# Fitting an antibody to a DUF5615 surface

The surface covered by this antibody was made mostly of loops, with parts of helices and strands alongside, and it mixed acidic, basic and hydrophobic side chains. It belonged to a DUF5615 domain-containing protein from an unclassified Mesorhizobium.

Target sequence, possibly one domain of the full protein: MLKLMLDENISPALNKPLWEMQVDTTSTRDRNMLKAGDHEVWKVAQDEDRSVVTINYGDFERLARLTPRHAGLVIIPSGRGRDGQLKLIQSVVESVRAENAVLPSFRGRVFKISEDGTISVEQTPDPQAARVALRVVS

Starting antibody Fv, heavy and light chains: VH: EVQLQQSGAELVKPGASVKLSCKASGYNITFLIIYWVKQRPGQGPEWIGEIKPKTGTTKFNEKFKSKATLTVDKSSSTAYIQLSSLTSEDSAVYYCSSTGFLRNPALSGLYWGQGTTLTVSS VL: DVVMTQTPKFLLVSAGDRVTITCKASQSVNDRLAWYQQKPGQSPKLLIYYADRRYTGVPDRFTGSGYGTDFTFTISAVQAEDLAVYFCQQLNSYPTTFGGGTKLEIK

Computed backbone of the complex, before any changes:
Amino acid sequence: MLKLMLDENISPALNKPLWEMQVDTTSTRDRNMLKAGDHEVWKVAQDEDRSVVTINYGDFERLARLTPRHAGLVIIPSGRGRDGQLKLIQSVVESVRAENAVLPSFRGRVFKISEDGTISVEQTPDPQAARVALRVVS
Amino acid sequence: EVQLQQSGAELVKPGASVKLSCKASGYNITFLIIYWVKQRPGQGPEWIGEIKPKTGTTKFNEKFKSKATLTVDKSSSTAYIQLSSLTSEDSAVYYCSSTGFLRNPALSGLYWGQGTTLTVSS
Amino acid sequence: DVVMTQTPKFLLVSAGDRVTITCKASQSVNDRLAWYQQKPGQSPKLLIYYADRRYTGVPDRFTGSGYGTDFTFTISAVQAEDLAVYFCQQLNSYPTTFGGGTKLEIK
């Protein structure tokens, strides 16, 4: 099940249309966390298995690098209205669902959407997975 | 909590067909995905396929695509598997399971029915 | 199809022993790996999901680890009630596939 935490710069009006797509969505506004620091928002999101959606990836991107196998991070461009934000988030949701995974998930990945709508995905390194990956065939 | 109640044991002859049921309660079945598993003694389980009750859309393990038909009756909240052209290799316990209940993020996991024993004997 | 190779197939141990079970996937399944306990005559019960997260109410003696292709399930101090078959399931790729199982018996 895809689950999102919308940061303060993402319209909470997106909750309903995302729920209609079967995306379990809440926001910092719904959680009375508008004055919470990014670290606190991040912790709540990890505890609830929610990917954070934000316009500003400075602190969240750093937190993602420090959190092996985190619940996911989605960074969208600034300067979009409600409908523009919705279209971008819908495109990421559809991209993840199109991977044909048994359990679709943002987990362990940072999704960055560029101004032209292109989605780039970076897998956060897991130290144990990195050691396994470096064991090349003898 | 989602609960999955399966139909009782079946004893059938080779070449026959059988239809097994899985009734969902505790939530609207149209918000679930129902999948089916075959388990023979001493072997690991095998995933047969899944159905989305809202749309009737199915997805199958290729091994079972010609053996199994998945359906759902929304009004009774019951999913079905029909197994055709039965042989002794179809003798197994058949489980239904659910991959989706959306309101508990920590439990977006699997729910299992109690299983139905199918015996195919001449 | 992703083949899940589970070892060992059988363990006979004493109460209090540490048990280790492994699953190897034929290709990466990332962390989409679950562990189940199936007691005689019962349906499977979920113990571990996302490779290392305990399901609600599962005792802390049950742990999982791994990422990619190599996964480990451990019981730190086995109890008599842990008599069961244990198996993994990859939930990354269709068709979802299971390990062959490990029968755990206690002396």

A script chose the edits, and each trial was built on the running best and compared with it. All structures and binding effects described here came from computational prediction, and none was measured. Residues are numbered sequentially along each chain, without an antibody numbering scheme.

## Light-chain CDR-L1 and other contact loops

Trial 1 made the light-chain edit D31L in CDR-L1. The starting antibody could not be placed reliably on the target, so the aspartate's contacts were unknown. Predicted binding improved greatly, and the variant became the running best. The leucine lay against target R69 and R107. An arginine has a hydrocarbon stem and a flat tip, either of which may have given leucine a surface to rest on despite the charge.

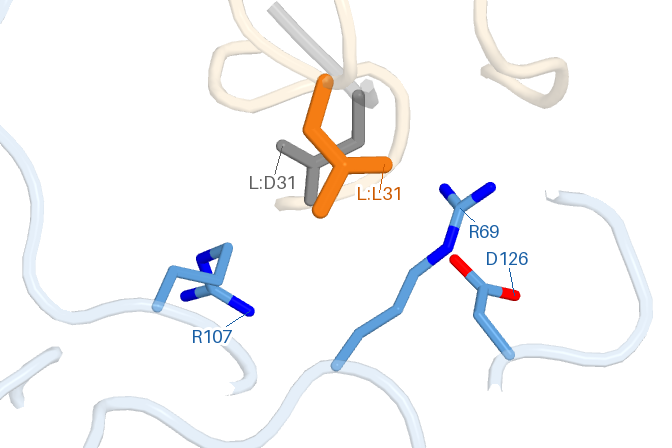
Light-chain D31L with target R69, R107 and D126, showing the old side chain in gray, the new one in orange and target residues in blue. In every panel, a dashed line is a polar contact in that particular model; the text counts only contacts that most of the models share.

Trial 2 paired heavy-chain A106G in CDR-H3 with light-chain T96S in CDR-L3. The alanine's backbone had hydrogen-bonded to target K3, and the threonine had rested against target V102. The pair improved predicted binding and was carried forward. Both contacts persisted, so they did not explain the gain. Smaller side chains may have eased the fit, but neither edit was tested alone.

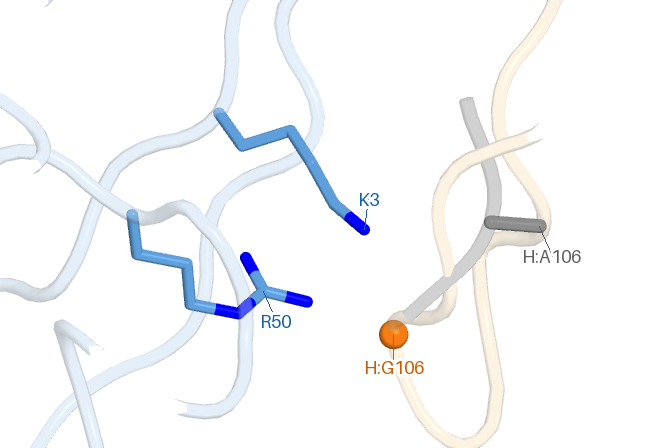
Heavy-chain A106G with target K3 and R50, the old binder laid onto the new pose.

Trial 3 combined light-chain L31Y and Y50E. The leucine had contacted target R69 and R107, while the CDR-L2 tyrosine had lain across target L103, S105 and R107. Predicted binding was sharply reduced, and both edits were dropped. No reliable pose remained. A bulky ring may have crowded the arginines, or glutamate may have been a poor substitute for an aromatic surface.

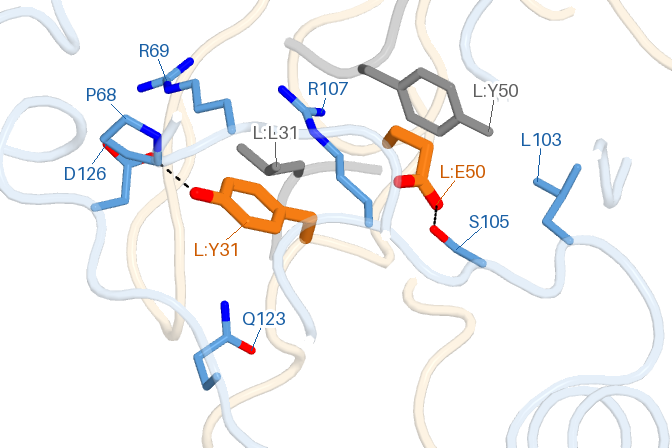
Light-chain L31Y and Y50E with target residues including R69, L103, S105 and R107.

In trial 4, light-chain N30D replaced an asparagine that had only grazed target Q123. Predicted binding improved, and the edit joined the running best. The aspartate had no lasting contact with the target, leaving the gain unexplained. Longer-range attraction to the target's arginines was one possibility.

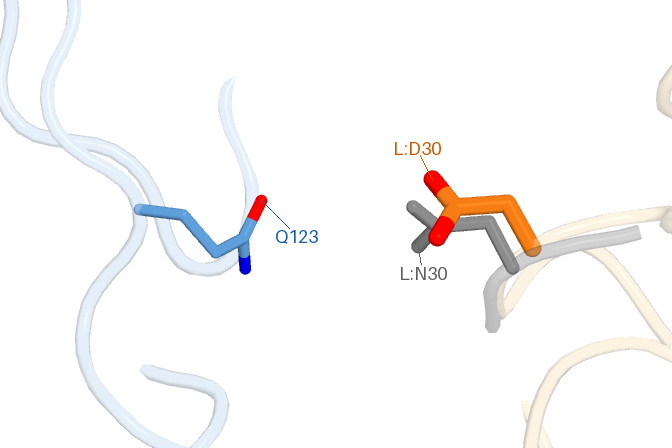
Light-chain N30D with target Q123.

## Heavy-chain loops and light-chain partners

Trial 5 tested heavy-chain L102I in CDR-H3, where leucine had leaned on target M1. Predicted binding was essentially unchanged, so the running best kept leucine. Isoleucine merely brushed target K3 and D24, suggesting that the M1 contact was dispensable.

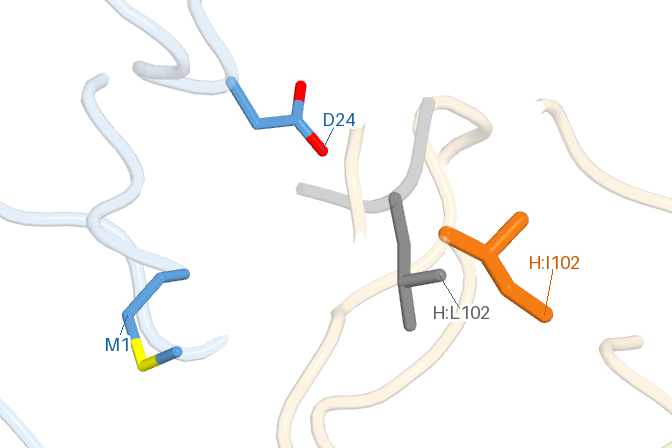
Heavy-chain L102I with target M1 and D24.

Trial 6 joined heavy-chain L102V to light-chain S96L. The old leucine had touched target M1, and the serine target V102. A large reduction in predicted binding followed, and neither edit was kept. The valine made no stable contact, while the new leucine still met target V102. Elsewhere, heavy-chain K59 lost its hydrogen bond to target N100. Light-chain R32 gave up its salt bridge to target E99 and shifted from target A101 to N100 and L103. The larger residue at light-chain 96 may have displaced this target loop, though the valine could also have contributed.

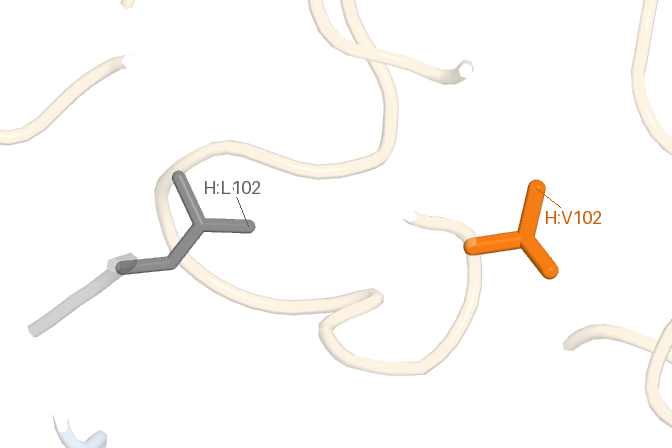
Heavy-chain L102V, the old binder laid onto the new pose, with no target residue close enough to draw.

Trial 7 made two heavy-chain edits, F31I in CDR-H1 and G106S in CDR-H3. In the running best, the phenylalanine had skimmed target Q22 and the glycine target E48. Predicted binding was reduced, and the pair was set aside. Isoleucine lightly touched target M1 and Q22, and serine found no steady partner. Such faint contacts explained little and did not single out either edit.

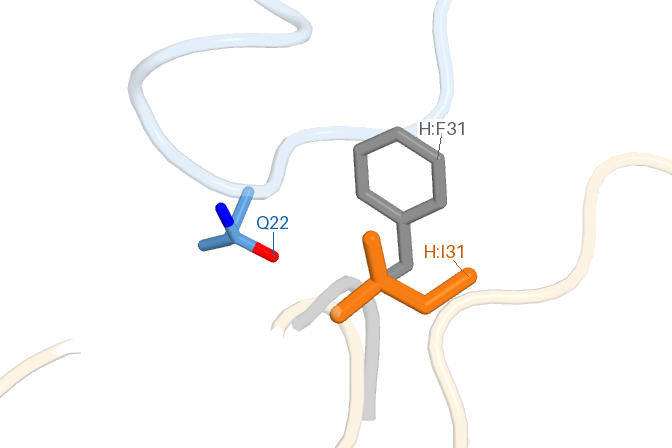
Heavy-chain F31I with target Q22.

## Around light-chain CDR-L2

Trial 8 combined heavy-chain K54H in CDR-H2 with light-chain Y50Q. The lysine had hydrogen-bonded to the backbone of target E20, and the tyrosine had covered target L103, S105 and R107. Together the edits reduced predicted binding, so the running best stood. Histidine settled against target Q22. Glutamine retained only target R107, adding a hydrogen bond from its own backbone. Light-chain D52 gained a salt bridge to that arginine, while light-chain Y49 lost its hydrogen bond to target D49. The new contacts apparently did not repay the loss of the broad ring, the old hydrogen bonds or both.

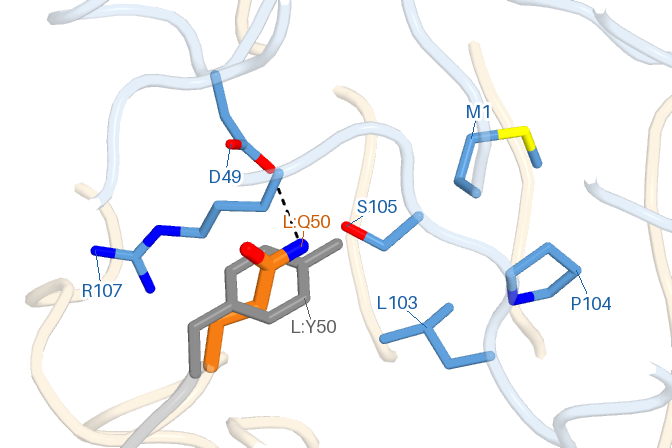
Light-chain Y50Q with target residues including L103, S105 and R107.

Trial 9 introduced light-chain Y49R at a framework position where tyrosine had pressed against target D49 and hydrogen-bonded to it. This left predicted binding about the same, and the edit was not adopted. Arginine formed a salt bridge with target D49, but packing was lost between light-chain R53 and that aspartate, and between light-chain Y50 and target S105. The gain and losses may have cancelled.

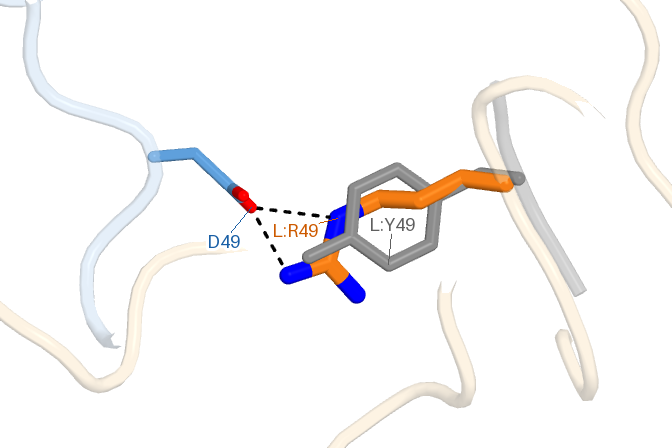
Light-chain Y49R with target D49.

Trial 10 paired light-chain L31Y with light-chain L91I. The first leucine had rested on target R69 and R107. The second, in CDR-L3, had held target V102 and L103 through packing and backbone-to-backbone hydrogen bonds. Predicted binding was greatly reduced, and the variant was discarded. It had no dependable pose. Since both trials containing L31Y ended this way, suspicion fell on the tyrosine's bulk, although each also carried another edit at a contact position.

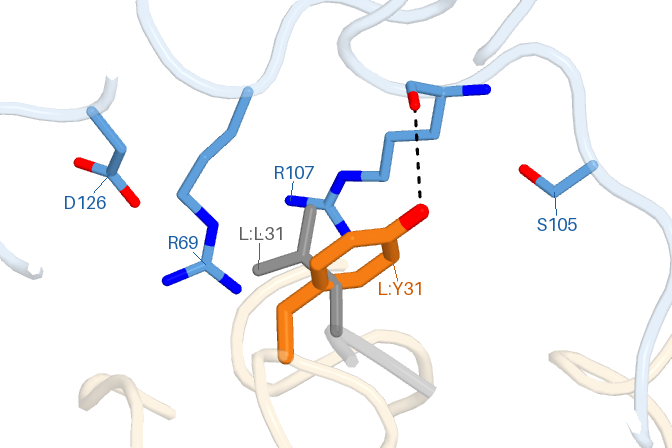
Light-chain L31Y with target R69, S105, R107 and D126.

Trial 11 brought together heavy-chain G106D and light-chain Y49L. The glycine had made glancing contact with target E48, and the tyrosine had packed and hydrogen-bonded with target D49. Predicted binding improved, and both edits entered the running best. The new aspartate's backbone hydrogen-bonded to target K3, and the leucine met target L103. Heavy-chain Y35 gained a hydrogen bond to the backbone of target V102, while light-chain R53 stopped packing against target D49. Extra hydrophobic contact may have helped, as might a negative charge near the target lysine, but the two effects were not separated.

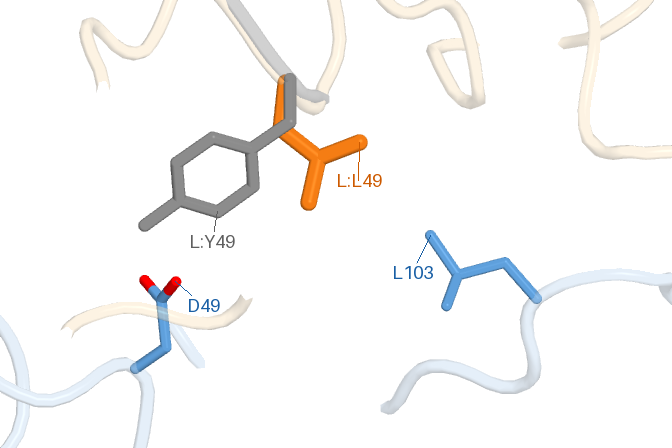
Light-chain Y49L with target D49 and L103.

## CDR-H3 and the light-chain contact loops

Trial 12 tested heavy-chain N104Y with light-chain Y94M. The asparagine's backbone had hydrogen-bonded to target K3, D24 and R50, and the CDR-L3 tyrosine had spanned target N100, A101 and V102. Predicted binding was strongly reduced, and neither edit went forward. Of those target partners, the new tyrosine kept only K3 and the methionine only V102. Light-chain D52 also lost its hydrogen bond to target Q128. A large ring may have distorted CDR-H3 while the narrower methionine covered less of the target.

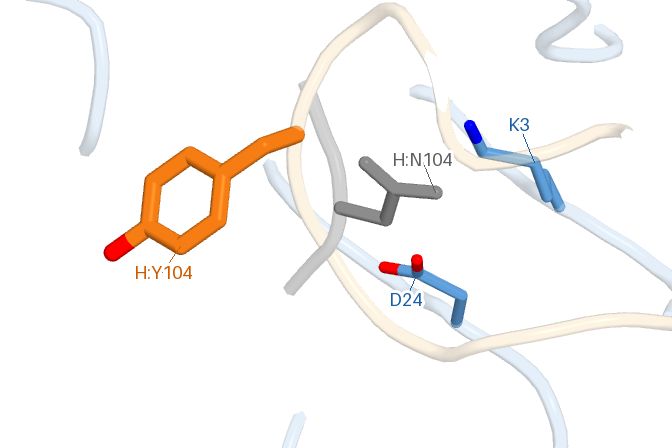
Heavy-chain N104Y with target K3 and D24.

In trial 13, light-chain D52F replaced a CDR-L2 aspartate that had lain against target R69, formed a salt bridge with it and hydrogen-bonded to target Q128. The edit greatly reduced predicted binding and was dropped. The antibody could no longer be positioned with confidence. Phenylalanine's side chain offered neither charge nor hydrogen bonding, which probably mattered here, along with its greater size.

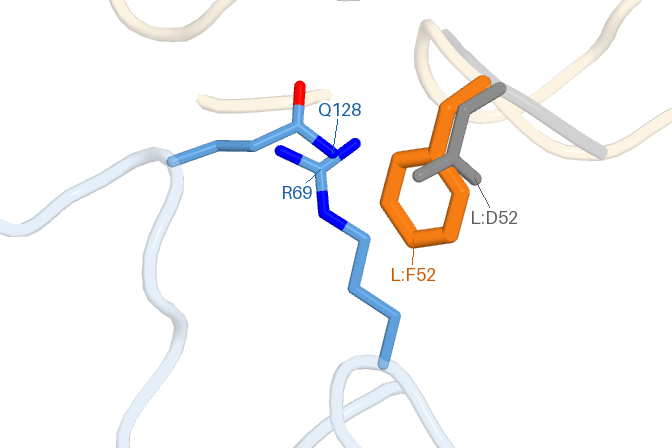
Light-chain D52F with target R69 and Q128, the variant laid onto the earlier design's pose.

Trial 14 made light-chain Y94M alone, removing the ring that had covered target N100, A101 and V102. Predicted binding was reduced, so tyrosine stayed. Methionine again reached only target V102. The hydrogen bond from light-chain D52 to target Q128 disappeared, as did a salt bridge from light-chain R53 to target D49. The flat ring seemed better suited to this stretch, and the larger loss in trial 12 suggested that heavy-chain N104Y had carried a cost of its own.

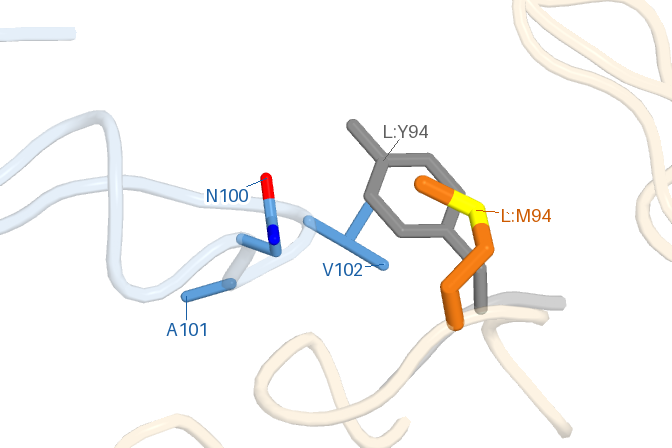
Light-chain Y94M with target N100, A101 and V102.

Trial 15 combined heavy-chain S108N with light-chain S96R. The heavy-chain serine had nestled against target D49, hydrogen-bonding through both backbone and side chain, while the light-chain serine had touched target V102. Predicted binding was much reduced, and the running best kept both serines. No trustworthy pose emerged. Asparagine may have disrupted the close polar fit, or arginine may have forced bulk and charge against the valine. Both enlargements at light-chain 96 had accompanied large losses, though neither was isolated.

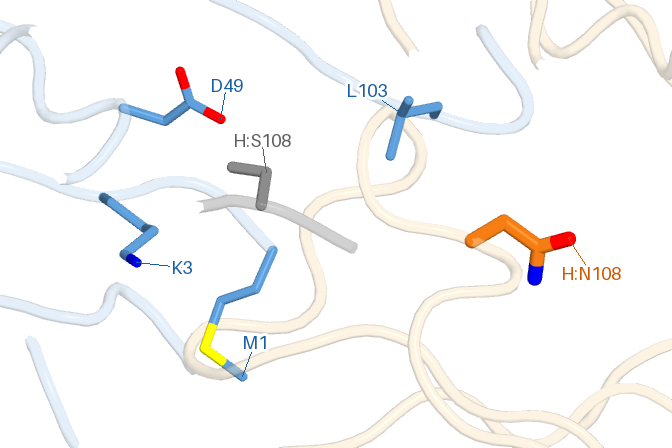
Heavy-chain S108N with target M1, K3, D49 and L103, the variant laid onto the earlier design's pose.

Trial 16 made light-chain L91Y, replacing the leucine that had gripped target V102 and L103 with its side chain and backbone. Predicted binding was steeply reduced, and leucine was retained. The variant lacked a reliable placement. Tyrosine was probably too large to fit while the two backbones stayed close enough to hydrogen-bond.

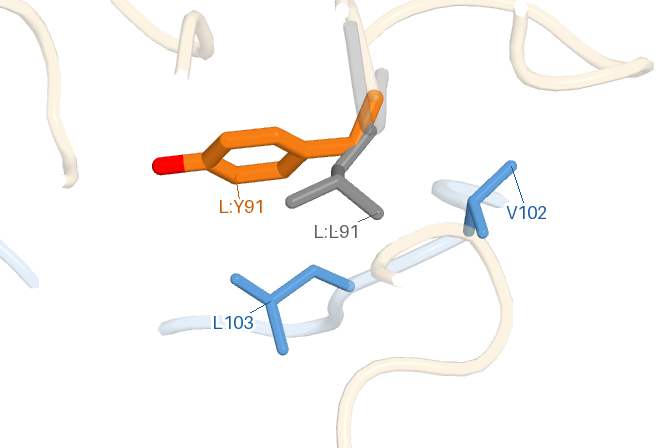
Light-chain L91Y with target V102 and L103, the variant laid onto the earlier design's pose.

## The whole interface

The overall best was the design from trial 11, with greatly improved predicted binding over the start and a confidently modelled interface. It carried light-chain N30D, D31L, Y49L and T96S, plus heavy-chain A106D, reached by way of glycine.

Final sequence: VH: EVQLQQSGAELVKPGASVKLSCKASGYNITFLIIYWVKQRPGQGPEWIGEIKPKTGTTKFNEKFKSKATLTVDKSSSTAYIQLSSLTSEDSAVYYCSSTGFLRNPDLSGLYWGQGTTLTVSS VL: DVVMTQTPKFLLVSAGDRVTITCKASQSVDLRLAWYQQKPGQSPKLLILYADRRYTGVPDRFTGSGYGTDFTFTISAVQAEDLAVYFCQQLNSYPSTFGGGTKLEIK

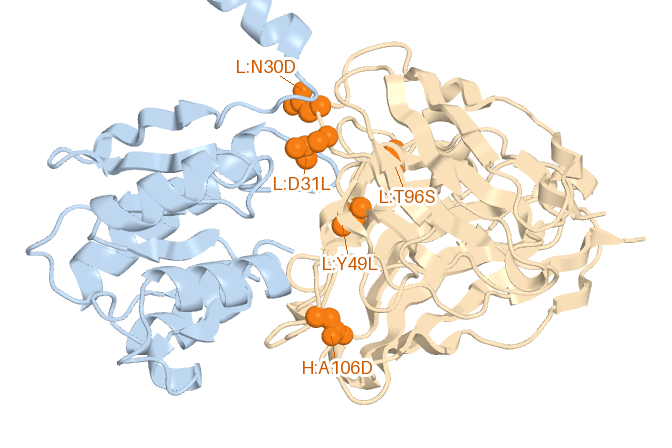
The final complex, with the target in pale blue, the binder in pale orange and side chains that differ from the start as orange spheres.

The predictions favored a close, largely hydrophobic fit around target N100 to L103. On the light chain, that meant leucine at 91, a broad tyrosine at 94 and, on the evidence of paired edits, leucine at 49, tyrosine at 50 and a small serine at 96. Around target R69 and R107, they favored light-chain L31 for packing and light-chain D52 for charge pairing, with another aspartate at light-chain 30.

On the heavy chain, the favored design kept compact polar residues in CDR-H3: N104 and D106 offered backbone hydrogen bonds to target K3, and S108 held target D49. Heavy-chain 102 accepted leucine or isoleucine about equally.

The clearest things to avoid were phenylalanine at light-chain 52, tyrosine at light-chain 91 and methionine at light-chain 94. Less directly, the predictions also argued against tyrosine at light-chain 31 or heavy-chain 104, and against large side chains at light-chain 96.